A binder at this site has to reconcile two kinds of chemistry. The target, a HicB family antitoxin from Actinomycetes, presents a helix in which acidic side chains lie among hydrophobic ones, with a β-strand nearby. Carboxylates need water or polar partners, nonpolar groups favor burial, and a strand's backbone offers hydrogen bonds only to a well-aligned neighbor.

The target sequence is: MSKAVGTPRLADRFSYSVSYSTDDGSFVATVAEFPSLSWIAEERRAAEDGLVAVVEEVLLDMEHSGESVPQPFGERVFSGKFNLRLPTSLHRELALRAEREHQSLNTVVVSLLSRRT

The starting antibody Fv is: VH: DVQLQESGPSLVKPSQTLSLTCSVTGDSITGPRSSWIRKFPGNRLEYMGYVLDNGSTFYNPSLKSRISITRDTSKNQYYLDLNSVTTEDTATYYCANRLLAYWGQGTLVTVSA VL: DIVLTQSPATLSVTPGNSVSLSCRASQSVGTNLHWYQQKSHESPRLLIKYTSTRESGIPSRFRGRGRGTRFRLSINSVETEDFGMYFCQQSISALTTFGGGTKLEIK

The predicted pose of the binder on its target:
């Protein structure tokens, strides 16, 4: 049975990951929005909970010093559009390929990126 | 800013309980973790433990059976109790907050017969 | 326990010269390594948090670097006010630990 909860604290809304590290012999928590932060513990839940507490403290410190906090990745909107700058020779190569294949430049670029990802 | 001030006895007899108070003042928001640290003669620092705003605690395993850290939010204070002290507990005791950015001035506690 | 080993134990320097202080951890602490200065009869003062971030009000001549198990605090052009004890501290888990310290003294 789940129970509705109010809006989570900002510290709870970031992108946490926990994995087991054989080198450290423990669970390691990380958070994408704060790449320098990590926390270790013997149990997975304790690793995540510890890192959330650290993030809460860091957010308070940033607020005190007037630093802006990062936006949680899960709250960002990605349009799928962005500007790309290319070397002129690569731009020419892609344009020629698009002409030969009877496709738009955009379609050629998306096709090539999709094969590599 | 946040200011922290330790208070309590400067002399405690062996086998007694060392009790200290950290008083928190200032116009800035404190962090959720209220900590105690001690510095032994010879400049060795030891983290003793913390209490969180929600009452959860962590204690250094070397002190686990002897230590208690508690908080009174109505007084803006938190406390250290260290039971069964010996002369090896002679140290300067500090309270700290905000990722250990804010420290009290420290209070020397001597354990002596 | 994660042991932090600082070296050298004492470092003598003429003001104006630069120095580097070492902190080695017994296991990885990621970037959760912090530096403190403590002068006689004073509380520890946070200088550098999370390996390389200076605390507010700390002069730019203090710089930290490192990752994992090996860390350094650099002081460029040491000033007379910089003499005192320096401690590293790790916060990778609930049990934080401190190094044994490096005493920075005038040559």
């Amino acid at each position: 049975m789940s129970k509705a909860v109010g809006t989570p604290r900002l510290a709870d809304r970031f992108s946490y990951s926990v994995s087991y590290s054989t080198d450290d012999g423990s669970f390691v928590a990380t958070v994408a929005e704060f790449p320098s932060l990590s926390w270790i513990a013997e149990e997975r839940r304790a690793a995540e909970d510890g890192l959330v507490a650290v993030v809460e403290e860091v957010l308070l410190d940033m607020e005190h010093s007037g630093e802006s906090v990062p936006q949680p990745f899960g709250e960002r909107v990605f349009s799928g559009k962005f500007n790309l700058r290319l070397p002129t020779s690569l731009h020419r190569e892609l344009a020629l390929r698009a002409e030969r294949e009877h496709q738009s430049l955009n379609t050629v670029v998306v096709s090539l990126l999709s094969r590599r990802t | 800013d946040v200011q922290l001030q330790e208070s309590g006895p400067s002399l405690v007899k062996p086998s007694q309980t060392l009790s200290l108070t950290c008083s928190v003042t200032g116009d800035s928001i404190t962090g959720p973790r209220s900590s105690w640290i001690r510095k032994f003669p010879g400049n060795r620092l030891e983290y003793m433990g913390y209490v969180l705003d929600n009452g959860s605690t962590f204690y250094n395993p070397s002190l686990k059976s002897r230590i208690s850290i508690t908080r009174d939010t109505s007084k803006n204070q938190y406390y250290l109790d260290l039971n069964s002290v010996t002369t090896e507990d002679t140290a300067t005791y500090y309270c700290a907050n905000r990722l250990l950015a804010y420290w009290g001035q420290g209070t020397l506690v001597t354990v002596s017969a | 326990d994660i042991v932090l080993t600082q070296s050298p134990a004492t470092l003598s320097v003429t003001p104006g010269n630069s120095v580097s202080l070492s902190c080695r951890a017994s296991q990885s602490v990621g970037t959760n390594l912090h530096w403190y200065q403590q002068k006689s009869h004073e509380s520890p003062r946070l200088l550098i948090k999370y390996t390389s971030t200076r605390e507010s009000g700390i002069p730019s001549r203090f710089r930290g670097r490192g990752r994992g198990t090996r860390f350094r605090l650099s002081i460029n052009s040491v000033e007379t006010e910089d003499f005192g004890m320096y401690f590293c501290q790790q916060s990778i888990s609930a049990l934080t630990t401190f190094g044994g310290g490096t005493k920075l003294e005038i040559k």

Heavy- and light-chain residues carry the prefixes H: and L:, target residues carry none, and numbering runs sequentially along each chain. Nothing here is measured: the structures are predicted, and each mutation's effect is inferred from how the prediction model scores the interface.

In the starting design, our first running best, H:Arg33 forms a salt bridge with Glu57, while H:Arg98 and L:Lys49 pair with Asp61. CDR-L3 lies against the strand at Ile40.

We begin with L:T31D in CDR-L1, where the threonine hydrogen-bonds to the backbone of Ser36. The mutant is about level by the score, and the running best stands. Aspartate still rests against Ser36 but lacks the hydrogen bond, which suggests that this bond contributes little.

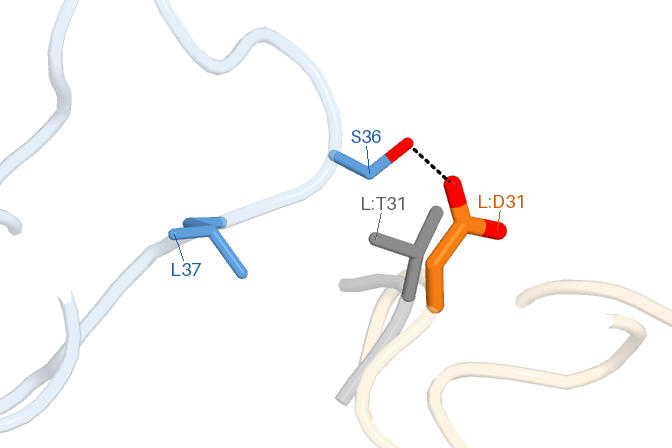
L:T31D is shown near Ser36 and Leu37, with the old side chain in gray, the new one in orange and target residues in blue. Each close-up shows one of several predicted models, with close polar atoms joined by dashes; only those that persist from model to model count as bonds in the text.

The next mutant combines H:F58Y in CDR-H2 with L:S93F in CDR-L3. H:Phe58 has no steady target contact, and L:Ser93 lies against Ile40. The pair is predicted to stabilize the complex and becomes the running best. L:Phe93 keeps the Ile40 contact and H:Tyr58 grazes Glu42, but the whole pose also shifts: H:Tyr50 meets Trp39, and H:Leu52 and H:Ser56 reach Asp49. This wider CDR-H2 footprint may outweigh the loss of the H:Arg98 salt bridge and the CDR-L1 hydrogen bonds. We cannot credit either mutation alone.

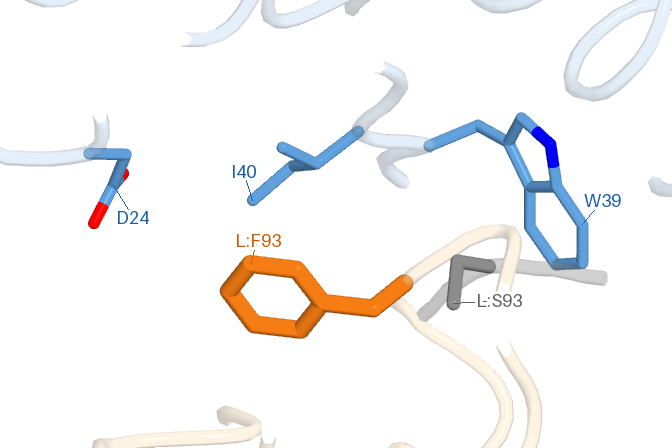
L:S93F is shown with Asp24, Trp39 and Ile40.

Now consider H:R33K with H:L52H. The CDR-H1 arginine lies against Trp39 and pairs with Glu57, while the leucine covers Asp49 and Ala53. Predicted binding is greatly diminished, and we discard the mutant. The model cannot place it with confidence. Lysine preserves charge but lacks arginine's flat guanidinium group, and histidine is more polar than leucine, so either could spoil the packing.

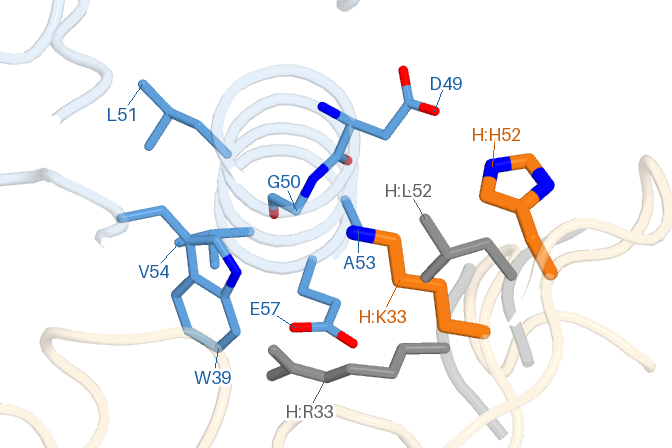
H:R33K and H:L52H are overlaid on the earlier design's pose, near Trp39, Asp49, Ala53 and Glu57.

H:R98D and L:T31S alter two lightly engaged residues: the CDR-H3 arginine brushes Glu57, Leu60 and Asp61, and the threonine brushes Ser36. This mutant is far inferior by the score and is dropped. No reliable pose emerges. Since L:31 has already tolerated a substitution, the likelier cause is repulsion between the new carboxylate and the acidic helix.

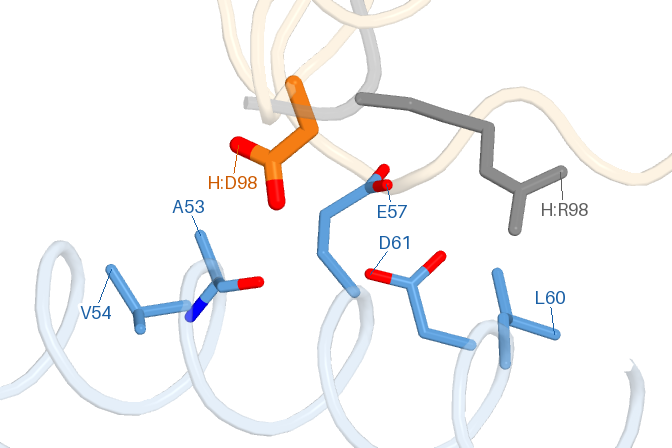
H:R98D is shown with Glu57, Leu60 and Asp61.

The single mutation H:R33F replaces the arginine that contacts Trp39 and bridges to Glu57. It is expected to enhance affinity, and it takes over as the running best. The phenyl ring sits against Trp39, Ala53, Val54 and Glu57, while H:Ile29 regains a contact with Leu60. Burying this largely nonpolar patch appears to be worth more than the salt bridge, whose charges are costly to strip of water.

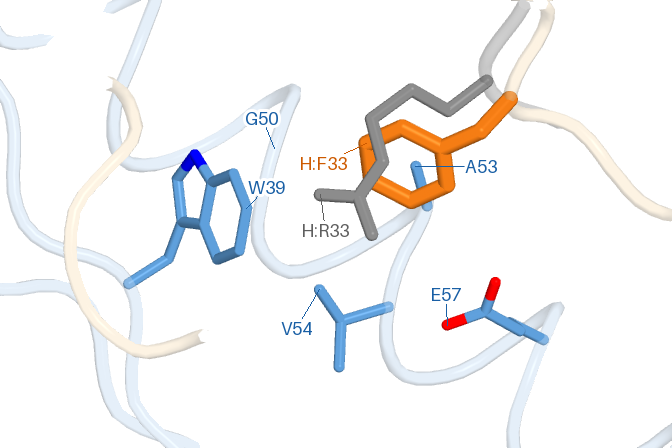
H:R33F is shown with Trp39, Ala53, Val54 and Glu57.

In CDR-L3, L:I92F and L:F93I exchange neighboring side chains. L:Ile92 touches Ser38 and Ile40 and makes a backbone-to-backbone hydrogen bond with Ile40, which L:Phe93 also touches. The swap is predicted to destabilize the complex and is not kept. Both new residues reach Ile40, but the backbone bond disappears, as do the contacts of L:Tyr50 with Leu37 and Val58. A ring at L:92 may push the loop out of alignment with the strand.

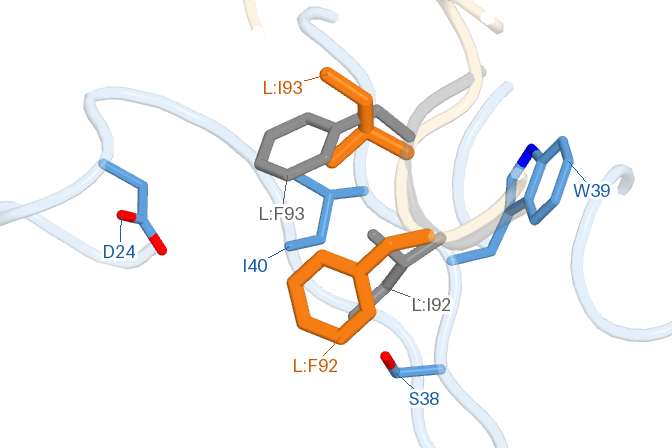
L:I92F and L:F93I are shown with Ser38, Trp39 and Ile40.

H:F33Y adds a hydroxyl to the ring that rests on Trp39, Ala53, Val54 and Glu57. Expected affinity is sharply reduced, so phenylalanine stays. The mutant has no dependable pose to inspect, but the hydroxyl is the only difference. The patch probably offers it neither room nor a hydrogen-bonding partner.

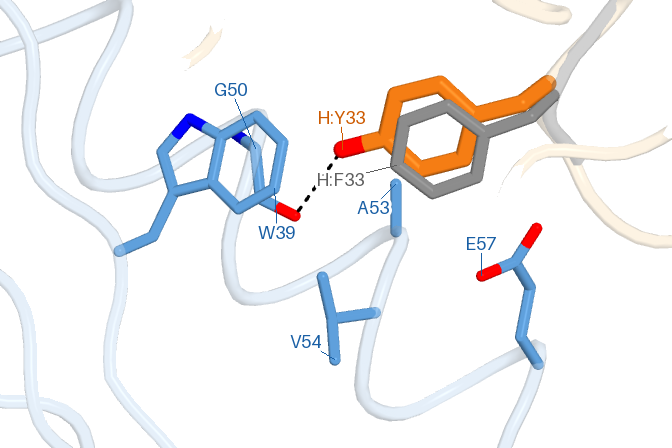
H:F33Y is shown with Trp39, Gly50, Ala53, Val54 and Glu57.

Next come H:Y50F and L:E55D. The tyrosine lies against Trp39, and the CDR-L2 glutamate sits near the like charge of Asp61. Together they are predicted to diminish binding greatly, and neither is retained. Phenylalanine still touches Trp39 and aspartate still faces Asp61, while H:Ser56 loses its hydrogen bond to Asp49. The tyrosine hydroxyl may help position CDR-H2, although these modest contact changes do not fully explain so large a drop.

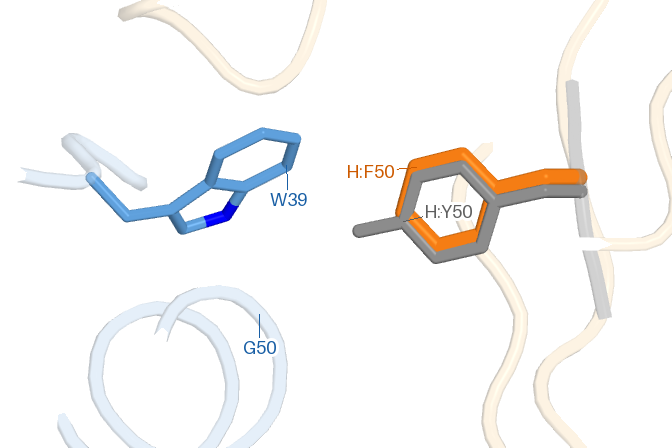
H:Y50F is shown with Trp39 and Gly50.

H:F33H is paired with L:A94Y. The phenylalanine covers the patch between Trp39 and the helix; the alanine touches Trp39 and shares a backbone hydrogen bond with Ile40. The prediction is a strongly destabilized complex, so the running best holds. The pose is too uncertain to read. A polar imidazole may suit the patch poorly, or tyrosine may crowd the strand where only a methyl group sat.

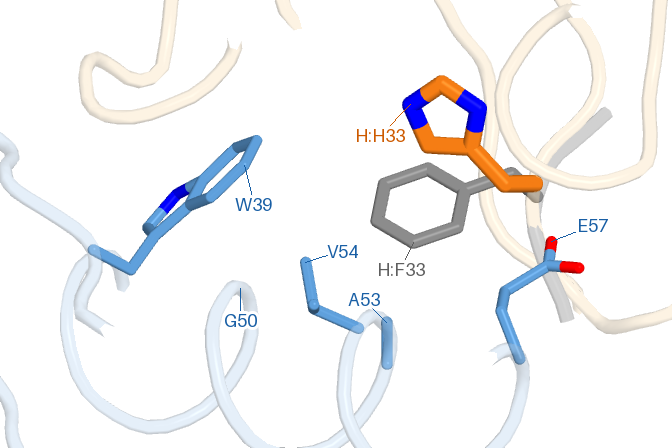
H:F33H is shown with Trp39, Gly50, Ala53, Val54 and Glu57.

H:G31R and H:R98G move an arginine from CDR-H3 to CDR-H1. H:Gly31 only skims Leu60, whereas H:Arg98, in the current model, contacts Trp39 and pairs with Glu57. The mutant is predicted to boost binding and becomes the running best. H:Arg31 lies along Glu57 and Leu60 and forms salt bridges with Glu57 and Asp61, while H:Gly98 hardly reaches the target. H:Phe33 adds a contact with Gly50 and a backbone hydrogen bond to Glu57, and H:Asp53 pairs with Arg9. Better-placed charge and extra room near H:Phe33 are both plausible causes, and this mutant does not separate them.

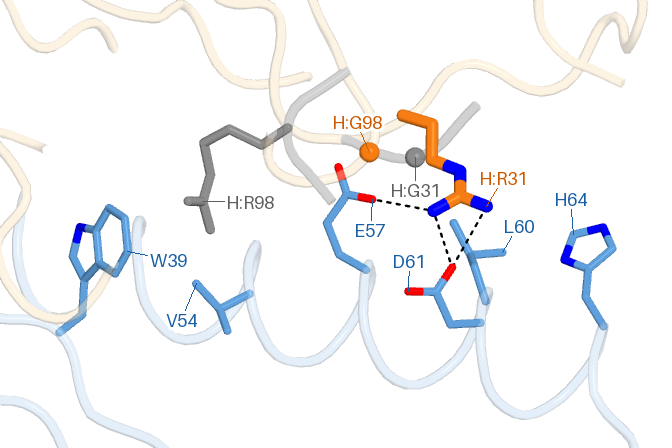
H:G31R and H:R98G are shown with Trp39, Glu57, Leu60 and Asp61.

With H:I29M and H:D53S, we change an isoleucine that now lacks steady contact and the aspartate paired with Arg9. Expected affinity is essentially unchanged, and the mutations are not adopted. Methionine finds no lasting partner, and serine merely grazes Glu56. The Arg9 salt bridge thus seems dispensable, as exposed ion pairs often are.

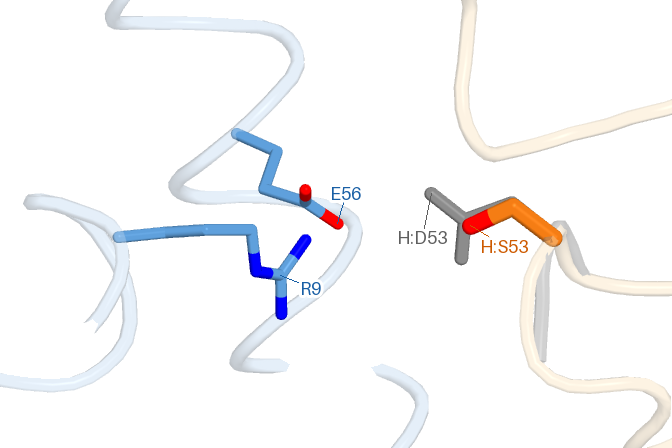
H:D53S is shown with Arg9 and Glu56.

L:T51V and L:E55V concern CDR-L2 residues that have no steady target contact in the running best. The score barely distinguishes this mutant, so we leave it aside. Neither valine engages the target, and added hydrophobicity presumably achieves little without a surface to bury.

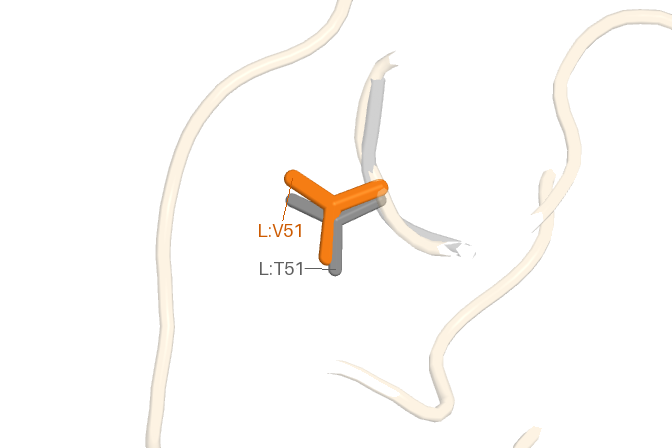
L:T51V is shown, with no target residue close enough to draw.

Now take H:R31Y with H:Y50L. The arginine bridges Glu57 and Asp61 and touches Leu60; H:Tyr50 now both contacts Trp39 and hydrogen-bonds to it. A large reduction in affinity is expected, and the mutant is rejected. H:Tyr31 preserves the packing and hydrogen-bonds to Asp61, but H:Leu50 has no steady contact, and H:Phe33 loses its hold on Gly50 and Glu57. Either the lost charge or the lost support at Trp39 could be responsible.

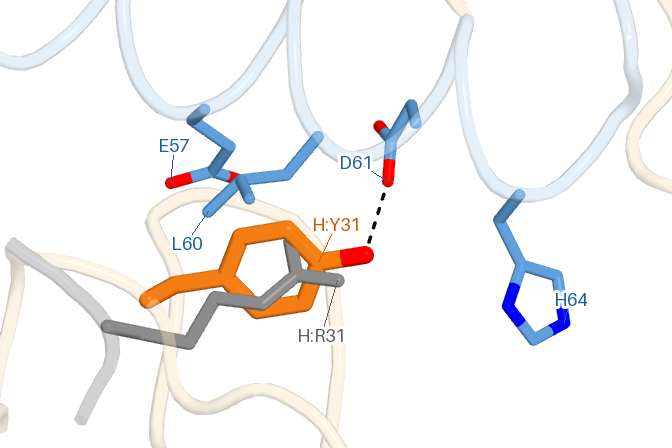
H:R31Y is shown with Glu57, Leu60, Asp61 and His64.

H:Y50M and L:I92Y replace the tyrosine bonded to Trp39 and the isoleucine that lies against Ser38 and bonds to the Ile40 backbone. By the score, the result is much inferior, and it is not carried forward. Methionine touches Trp39 and L:Tyr92 touches Ile40, but both hydrogen bonds are gone, and H:Leu52 leaves Asp49 and Ala53. Each mutation may contribute; notably, the backbone bond again vanishes with a ring at L:92.

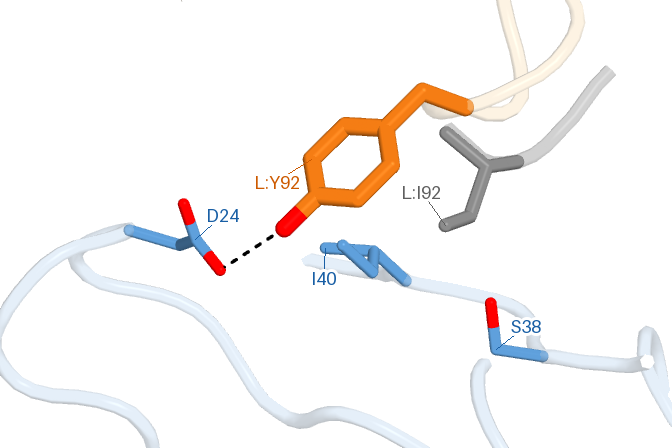
L:I92Y is shown with Asp24, Ser38 and Ile40.

H:Y50N also changes the partner of Trp39, this time alongside L:F93M, whose original ring rests on Ile40. The pair is predicted to diminish binding, leaving the running best in place. Methionine maintains the Ile40 contact, but asparagine makes no steady contact, and H:Phe33 and H:Leu52 both lose packing against the helix. Asparagine can hydrogen-bond, yet it is probably too short to stand in for tyrosine.

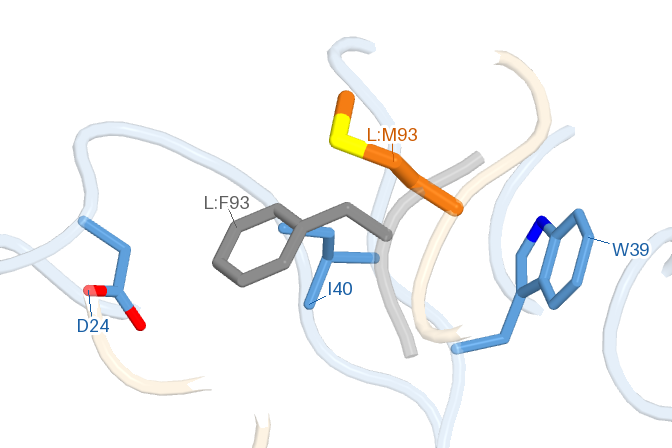
L:F93M is shown with Asp24, Trp39 and Ile40.

H:G98A and L:F93K alter the glycine that skims Glu57 and the phenylalanine on Ile40. The predicted stability of the complex hardly moves, and we keep the running best. Alanine skims Glu57 just as glycine does, and lysine lies against Ile40, presumably through its methylene groups. L:93 therefore seems not to need an aromatic ring.

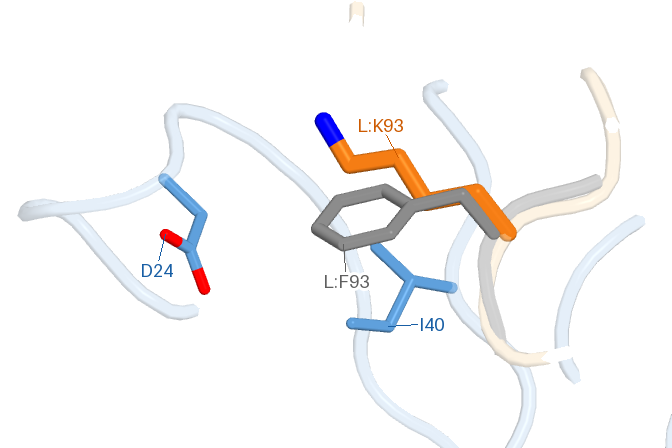
L:F93K is shown with Asp24 and Ile40.

H:R31Y returns in combination with L:I92V. The arginine pairs with Glu57 and Asp61, and the isoleucine contacts Ser38 and Ile40. Predicted binding stays about the same, as does the running best. Tyrosine lies against Glu57 and Leu60 and hydrogen-bonds to Asp61, while valine, β-branched like isoleucine, preserves the backbone bond to Ile40. Since H:Tyr31 is tolerated here, H:Y50L becomes the likelier cause of the earlier drop.

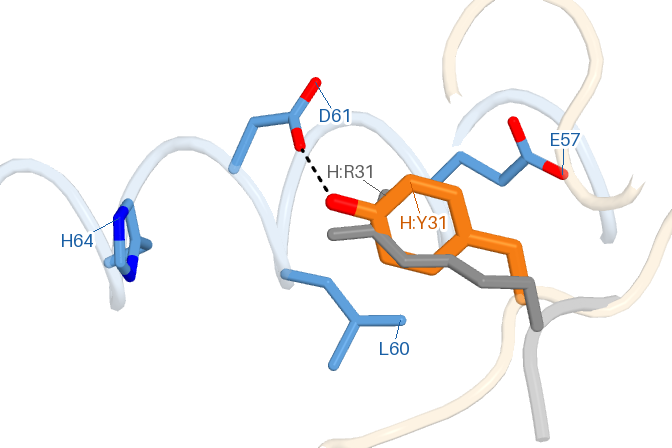
H:R31Y is shown with Glu57, Leu60, Asp61 and His64.

The best design overall carries H:G31R, H:R33F, H:F58Y, H:R98G and L:S93F. It is far superior to the start by the score, and its interface is predicted with confidence.

Its sequence is: VH: DVQLQESGPSLVKPSQTLSLTCSVTGDSITRPFSSWIRKFPGNRLEYMGYVLDNGSTYYNPSLKSRISITRDTSKNQYYLDLNSVTTEDTATYYCANGLLAYWGQGTLVTVSA VL: DIVLTQSPATLSVTPGNSVSLSCRASQSVGTNLHWYQQKSHESPRLLIKYTSTRESGIPSRFRGRGRGTRFRLSINSVETEDFGMYFCQQSIFALTTFGGGTKLEIK

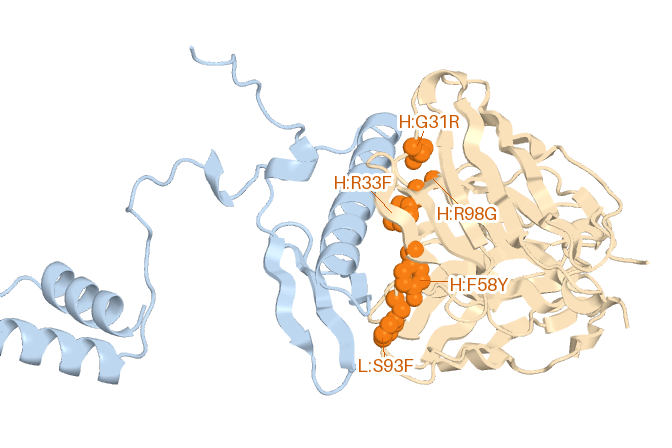
The whole final complex is shown with the target in pale blue, the binder in pale orange and side chains that differ from the start as orange spheres.

For this target, the predictions favor a nonpolar ring over the patch formed by Trp39, Gly50, Ala53 and Val54. Phenylalanine at H:33 supplies it, and even an added hydroxyl is strongly disfavored. Beside it, they favor tyrosine at H:50, which both packs against Trp39 and hydrogen-bonds to it, with H:Leu52 covering the adjoining helix. Every mutant that replaces H:Tyr50 is inferior by the score, although each carries a second mutation.

At Glu57, Leu60 and Asp61, the favored partner is a large H:31 side chain that combines packing with a polar tip, such as arginine or tyrosine. Glycine or alanine suits H:98, where negative charge is best avoided. Along the strand, the predictions favor preserving the backbone hydrogen bonds to Ile40, with isoleucine or valine at L:92 and alanine at L:94, and avoiding bulky rings at either position. L:93 appears more permissive, and peripheral contacts with Arg9 and Ser36 seem to matter much less than the fit around Trp39.